# A nanobody against a PTS sugar transporter subunit IIB

The surface this nanobody covers consists of a helix, the strand beside it and the loop that joins them, close to the target's N terminus. The target is PTS sugar transporter subunit IIB from Priestia megaterium. The binder's CDR3 loop runs along the strand, pairing backbone to backbone, and lays side chains against the helix.

Target sequence: MIRIGLFNGGSMSDLMLLEKMGKYARENGVEAEIRGYAISEIENEVENIDVALLAPQLKFEMSSAQPLCIAKGVSMEVISAIDYRKMDGKKVLDDAIKLANTPTD

Starting binder: QVKLQQSGGGLVQPGGSLRLSCAASESISNIIEEGWYRQAPGNQRELVATITGGGIPNYADSVKGRFTISRDNAKNTVYLQMNNLEPGDTAVYYCNLFFFRTPNTIVVYWGQGTQVTVSS

A model of the two together, with the target as the first chain:
Amino acid sequence: MIRIGLFNGGSMSDLMLLEKMGKYARENGVEAEIRGYAISEIENEVENIDVALLAPQLKFEMSSAQPLCIAKGVSMEVISAIDYRKMDGKKVLDDAIKLANTPTD
Amino acid sequence: QVKLQQSGGGLVQPGGSLRLSCAASESISNIIEEGWYRQAPGNQRELVATITGGGIPNYADSVKGRFTISRDNAKNTVYLQMNNLEPGDTAVYYCNLFFFRTPNTIVVYWGQGTQVTVSS
């Protein structure tokens, strides 16, 4: 099971994106847990995820957030603004899986 | 963590019947959809039958009229009744559970798979 954390402010846009990611996980035979978090939760929740995705509106938080994730062996990347706006669940899920399988330094 | 335990597969002659079961280890209240997919060697995993949390079934065209999906909420179990089986139904059948753990958490689980073999 891959545990994916999507960090933002918990909007309805994120719920639809989470559902679309789950749909594509089914189509690809992937076991997944995909949860939305507020960015303020990251330090307490990073141990509960395998990969972190940062919403594009929070891209400037990357420099402070990513070190916290790396310290726990969790990769973090910003979701592209295009993929996020389109709610491209397939692309976001595929990128998250690739990121989870990429070694952290 | 929810576990899906499958049972009921096996070897059957063409025209025969099998009933697959998929039991969840706990009660799930916010099911989006659950059901069965199947995979034959060299093929992609394909949808067979699903049932929504509200009880609405959906079937692949290849199994309509032959297969019936149902749910027993008291047992946390979903069933696939497979009638008039054909050699083309030979595959590993996987049950799937797609649900909200919390309002902002989506979970997808798979059963371990069960072999169904239809041969003369």

Every structure and outcome here is a computed prediction, with no binding measurement behind it. Residues are numbered sequentially along each chain, not by an antibody scheme. Each design mutates the template, meaning the best binder so far.

## Between the helix and the strand

Binder V108 rests against target G22 and R26, and its backbone hydrogen-bonds to that of target A32. What does one extra carbon, in V108I, do?

Prediction: The design ranks worse. Isoleucine keeps these contacts and also reaches target A25, so no lost contact explains the result. The space may simply fit valine more comfortably.

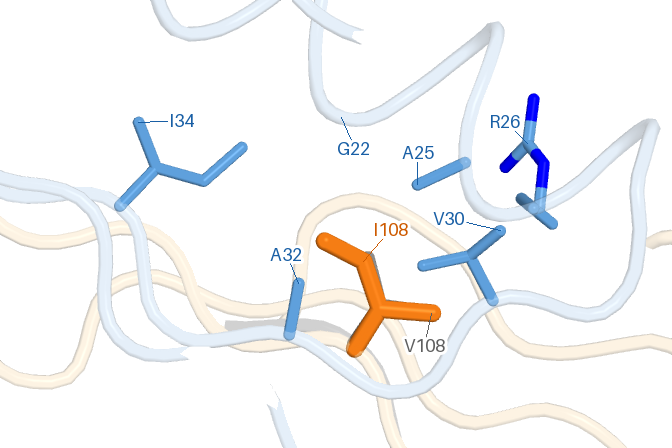
V108I beside target G22, A25, R26 and A32, with the old side chain gray, the new one orange and target residues blue. Throughout, dashed lines are the polar contacts of just the one model drawn; the text follows the consensus of the predictions, so the two can differ.

Binder N96 also lies against target R26. What happens when N96G removes its side chain?

Prediction: The mutation is expected to reduce affinity. Glycine makes no lasting contact with the target, which suggests that the long arginine benefits from a side chain to lean on.

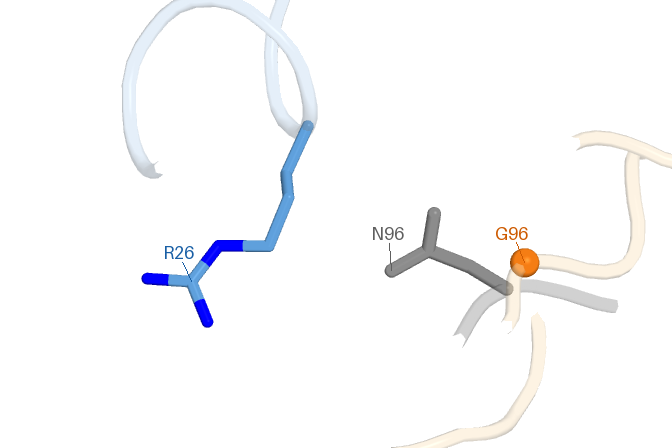
N96G next to target R26.

Threonine has nearly the shape of valine, with a hydroxyl replacing one methyl. How does V108T fare where valine meets target G22 and R26?

Prediction: It is far less likely to bind, by the model. The backbone bond to target A32 survives, but the side chain trades its helix contacts for target E31 and A32. A hydroxyl is costly to bury without a partner, so this site probably prefers a nonpolar group.

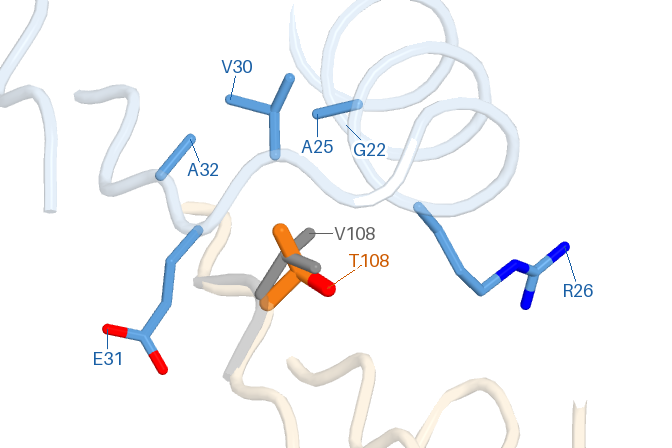
V108T among target G22, R26, E31 and A32.

Binder P103 only grazes target L15, while V108 touches both helix and strand. What follows from making P103L and V108L together?

Prediction: The design ranks far worse, and the model cannot place it reliably on the target. Losing proline may loosen the loop, or leucine may fit poorly against the helix, but the two effects cannot be separated.

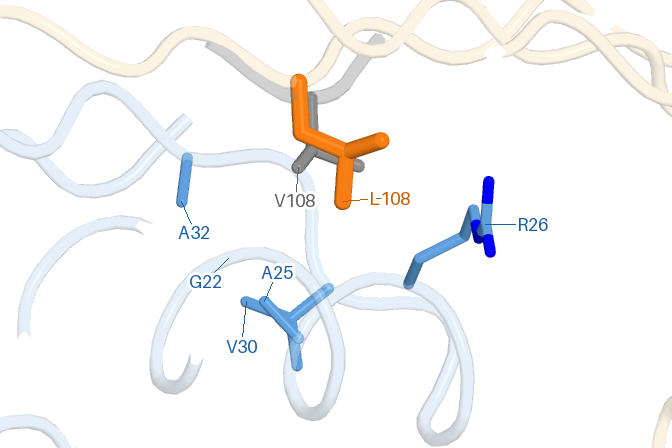
V108L with target G22, A25, R26, V30 and A32.

## Beside the target's N terminus

Binder Y109 leans on target M1. What does Y109N, which swaps the aromatic ring for a small amide, do here?

Prediction: It is expected to enhance affinity, and this design becomes the template. N109 only brushes target M1 and E31, while binder Q1 now settles against M1. Perhaps the smaller side chain leaves room for the two N termini to meet.

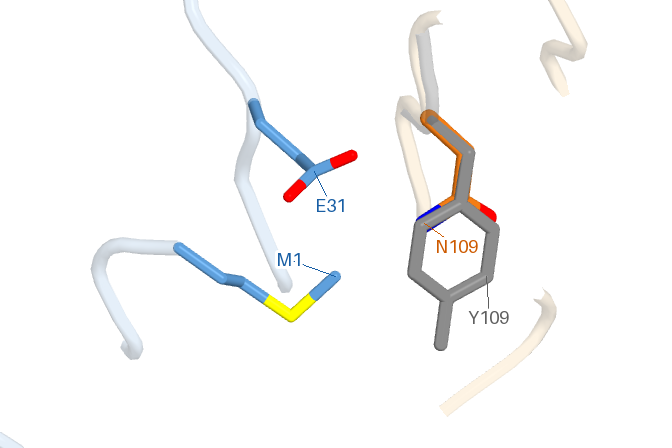
Y109N near target M1 and E31.

The template has N109 in light contact with target M1 and E31, and V108 against target G22 and R26. How does it respond to V108K with N109W?

Prediction: The pair is expected to hurt greatly. The binder adopts a different pose, with K108 hydrogen-bonding to target G73, S75 and L99, and W109 just reaching target N101. A charge at valine's nonpolar site could disfavor the original pose, though the bulky tryptophan may contribute too.

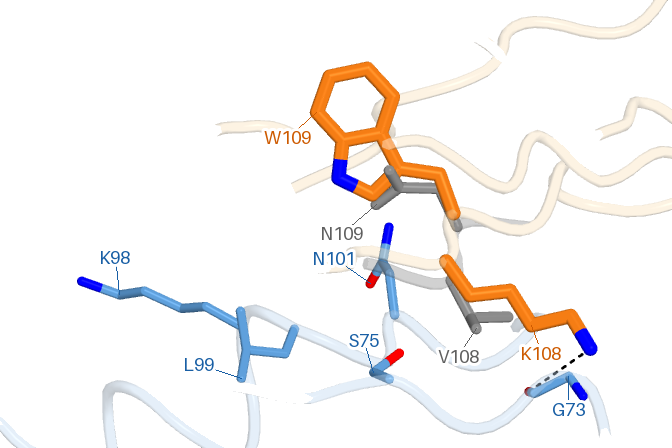
V108K and N109W near target G73, S75, L99 and N101, with the old binder laid onto the new pose.

## Along the CDR3 loop

Binder I106 sits against L18 and E19 of the target helix and pairs its backbone with target I34. What is the effect of I106Q?

Prediction: Affinity is expected to fall sharply. Glutamine touches the same residues and keeps the backbone bond, so the contacts alone give no explanation. Its polar, flexible side chain is plausibly a poorer partner for the target's leucine.

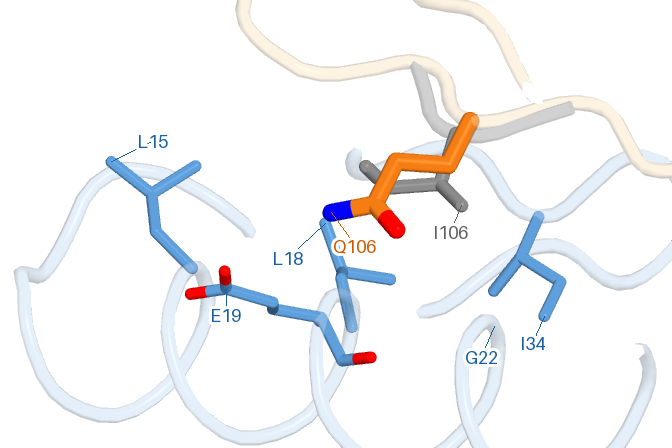
I106Q among target L15, L18, E19 and I34.

Binder R101 forms a salt bridge with target E33. What happens when R101L takes away the charge?

Prediction: The design ranks about the same, and the template keeps arginine. Leucine hardly reaches target E33, so the bridge seems to add little, as is common when water competes for charged groups.

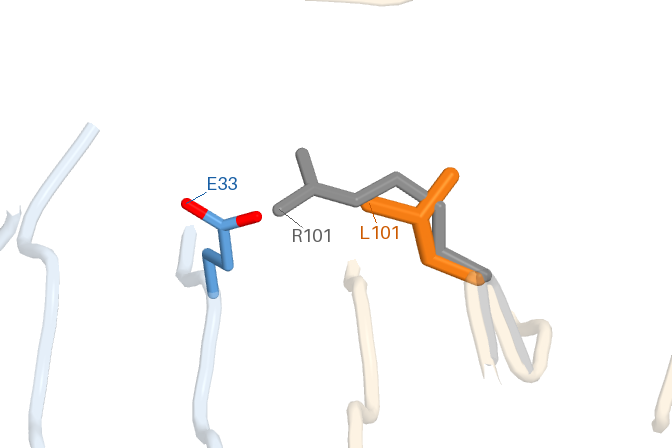
R101L beside target E33.

The ring of binder F98 covers target G22, K23 and R26. How does F98I, smaller but still hydrophobic, compare?

Prediction: By the model, it is less likely to bind. Isoleucine retains target G22 and K23 but misses R26, and binder R45 loses its contact with target G29. A side chain that branches so near the backbone may lack the reach to cover this stretch of helix.

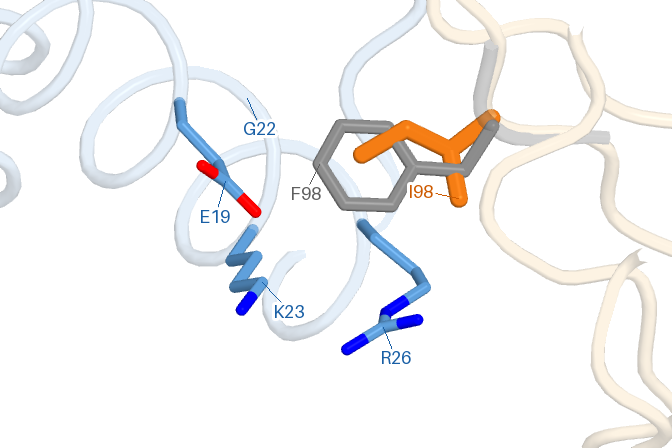
F98I against target E19, G22, K23 and R26.

Return to the salt bridge between binder R101 and target E33. What if R101K offers the same charge on a different side chain?

Prediction: Expected affinity is essentially unchanged, and the template stays. Lysine preserves the bridge. Since leucine does about as well without one, position 101 appears tolerant.

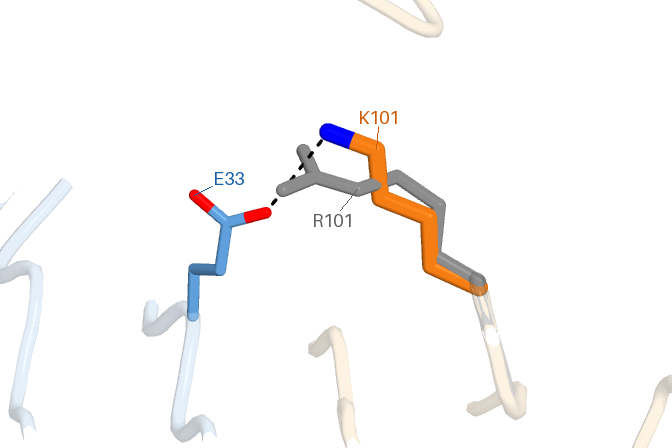
R101K beside target E33.

Binder N96 meets target R26 with a small polar side chain. What does an aromatic ring, in N96F, do in its place?

Prediction: It neither helps nor hurts appreciably in the model, and is not carried forward. F96 lies against target R26, but binder F98 loses its own contact with that arginine. The rings may compete for one surface, cancelling any gain.

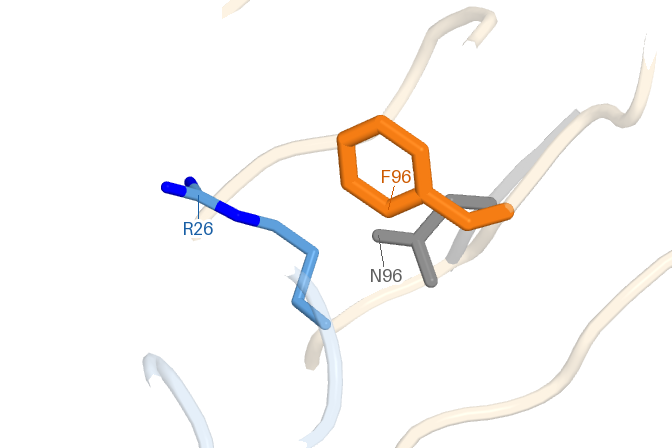
N96F next to target R26.

Methionine is nonpolar like isoleucine, but unbranched. How does I106M fare where isoleucine meets target L18 and E19?

Prediction: The design ranks far worse. Both contacts and the backbone bond to target I34 remain, and binder E33 even gains packing against target R26, so the contacts do not explain the drop. Taken with I106Q, it suggests that the site needs isoleucine's compact, branched shape, which also favors an extended backbone.

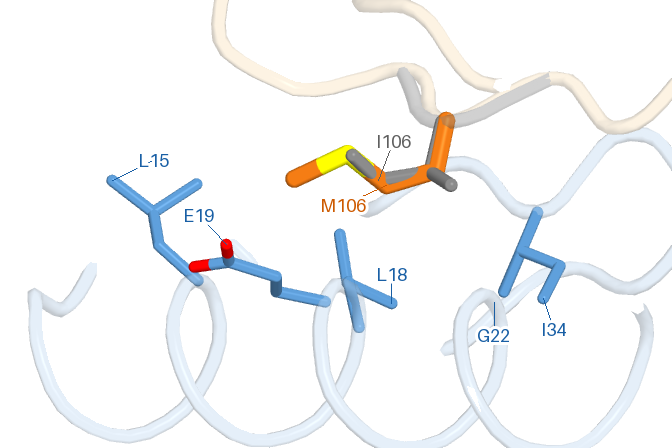
I106M among target L15, L18, E19 and I34.

Binder N104 hydrogen-bonds to the backbone of target G36 through both its side chain and its main chain, while V108 rests on target G22 and R26. What comes of combining N104Y with V108I?

Prediction: The combination is expected to reduce affinity. Y104 keeps only the main-chain bond, and I108 again adds target A25. Because V108I ranks worse alone, the decline cannot be pinned on tyrosine, although tyrosine evidently does not rescue it.

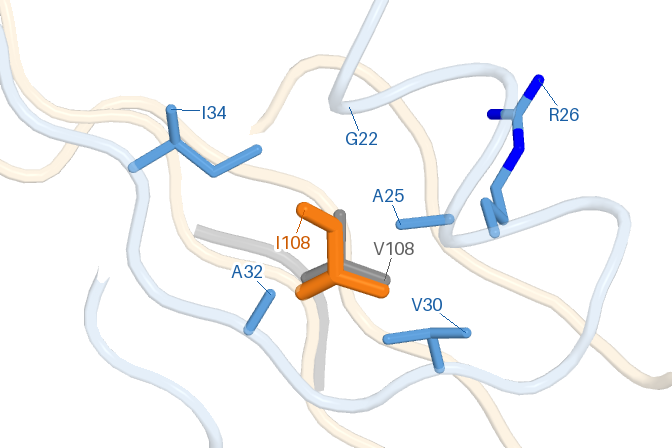
V108I with target G22, A25, R26 and A32.

## Target R26 and the rim of the site

Binder N96 and F98 both touch target R26, with F98 also covering target G22 and K23. What do N96D and F98M do together?

Prediction: The design is more likely to bind, by the model, and both mutations join Y109N in the template. D96 stays against target R26 and adds a salt bridge to it, while M98 spans target E19, G22 and R26. Binder E33 also gains packing on the arginine, although two hydrogen bonds disappear, from binder Y37 to target R26 and from the binder's N104 side chain to target G36. The new charge pair is an appealing explanation, but neither mutation is tested alone.

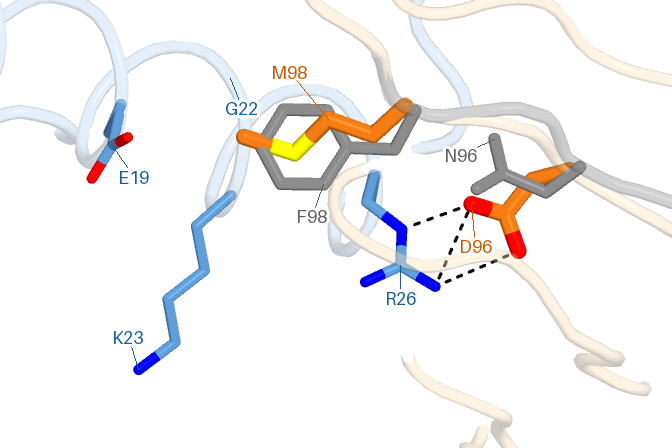
N96D and F98M facing target E19, G22, K23 and R26.

In this template, binder N104 hydrogen-bonds to target S13 and pairs its backbone with target G36. What changes with the shorter side chain of N104S?

Prediction: The ranking hardly moves, and asparagine stays. Serine gives up the bond to target S13, touches target S11 and keeps the backbone pairing. That particular side-chain bond therefore seems replaceable.

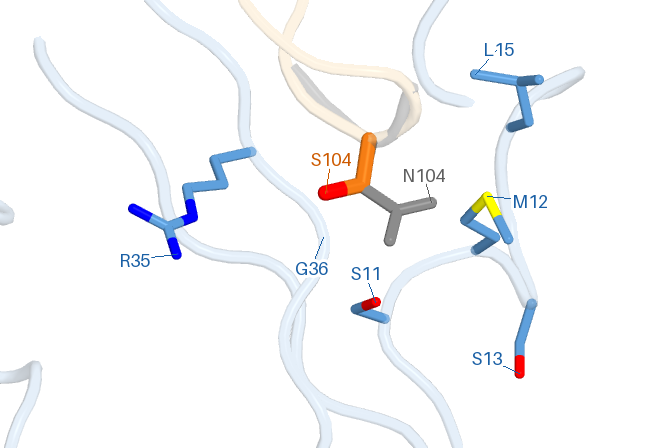
N104S near target S11, S13 and G36.

Binder N109 makes only glancing contact with target M1 and E31. What does N109D, similar in shape but negatively charged, do?

Prediction: It is expected to hurt. D109 sits near the like charge of target E31, and the backbone of binder W110 loses its hydrogen bond to that glutamate. Repulsion probably outweighs what is gained elsewhere, namely binder F100 against target L15 and a restored bond from binder N104 to the backbone of target G36.

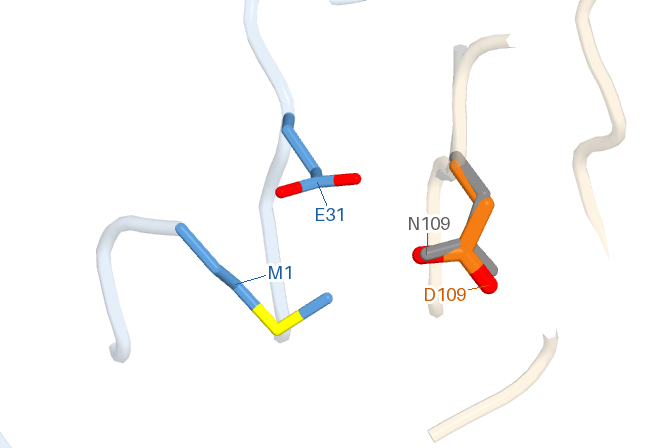
N109D near target M1 and E31.

Binder M98 spans target E19, G22 and R26, and N104 bonds to target S13 and G36. How does a design with M98L and N104Y compare?

Prediction: It ranks far worse. L98 touches target G22, K23 and R26 but no longer E19, while Y104 keeps the backbone pairing and loses target S13. Leucine may follow the helix less well, or tyrosine may be too bulky for its site. Neither appears alone in any design, so the cause stays open.

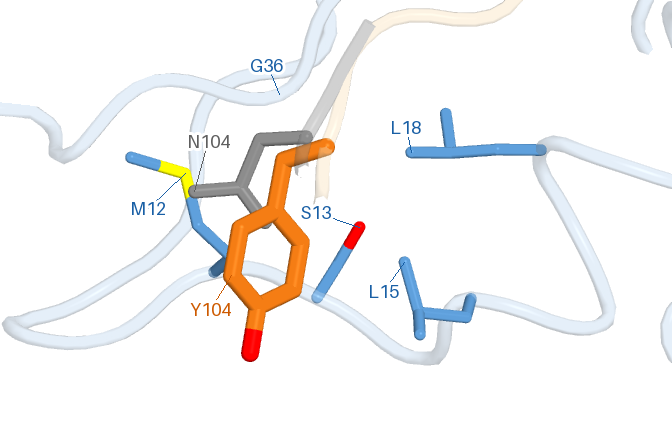
N104Y among target M12, S13, L15, L18 and G36.

## The whole interface

The best design carries N96D, F98M and Y109N. It ranks better than the starting binder, and its interface is modelled with confidence.

Final binder: QVKLQQSGGGLVQPGGSLRLSCAASESISNIIEEGWYRQAPGNQRELVATITGGGIPNYADSVKGRFTISRDNAKNTVYLQMNNLEPGDTAVYYCDLMFFRTPNTIVVNWGQGTQVTVSS

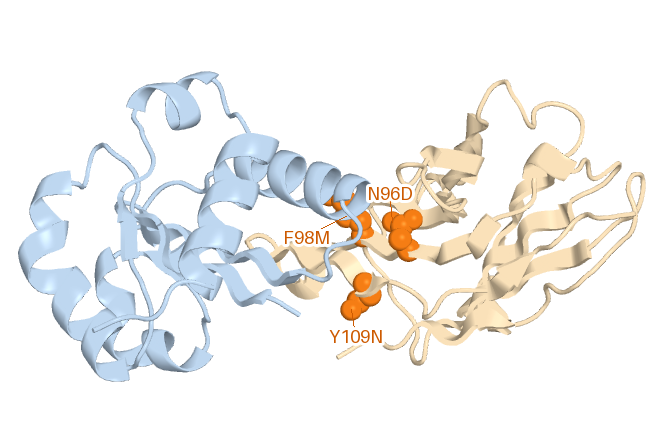
The final complex, with the target pale blue, the binder pale orange and the side chains from N96D, F98M and Y109N as orange spheres.

The predictions favor a CDR3 whose backbone pairs with the target strand, joining binder positions 104, 106 and 108 to target G36, I34 and A32, with binder W110 covering the adjoining loop. Facing the helix, they prefer compact, branched, nonpolar side chains: isoleucine at 106 and valine at 108. Every design that changes either ranks worse, often by a wide margin.

Around target R26, the favored arrangement has salt bridges from binder E33 and D96, together with methionine at 98 lying across the helix. Binder position 109 does best with the small, neutral asparagine. There is more freedom at 104, where asparagine and serine both serve, and at 101, which accepts arginine, lysine or leucine.

The predictions argue against polar or reshaped side chains at binder positions 106 and 108, glycine at 96, isoleucine at 98, and leucine at 98 combined with tyrosine at 104. They also favor choosing each charge by its neighbor: aspartate belongs to the best design where it faces target R26, but is expected to reduce affinity beside target E31.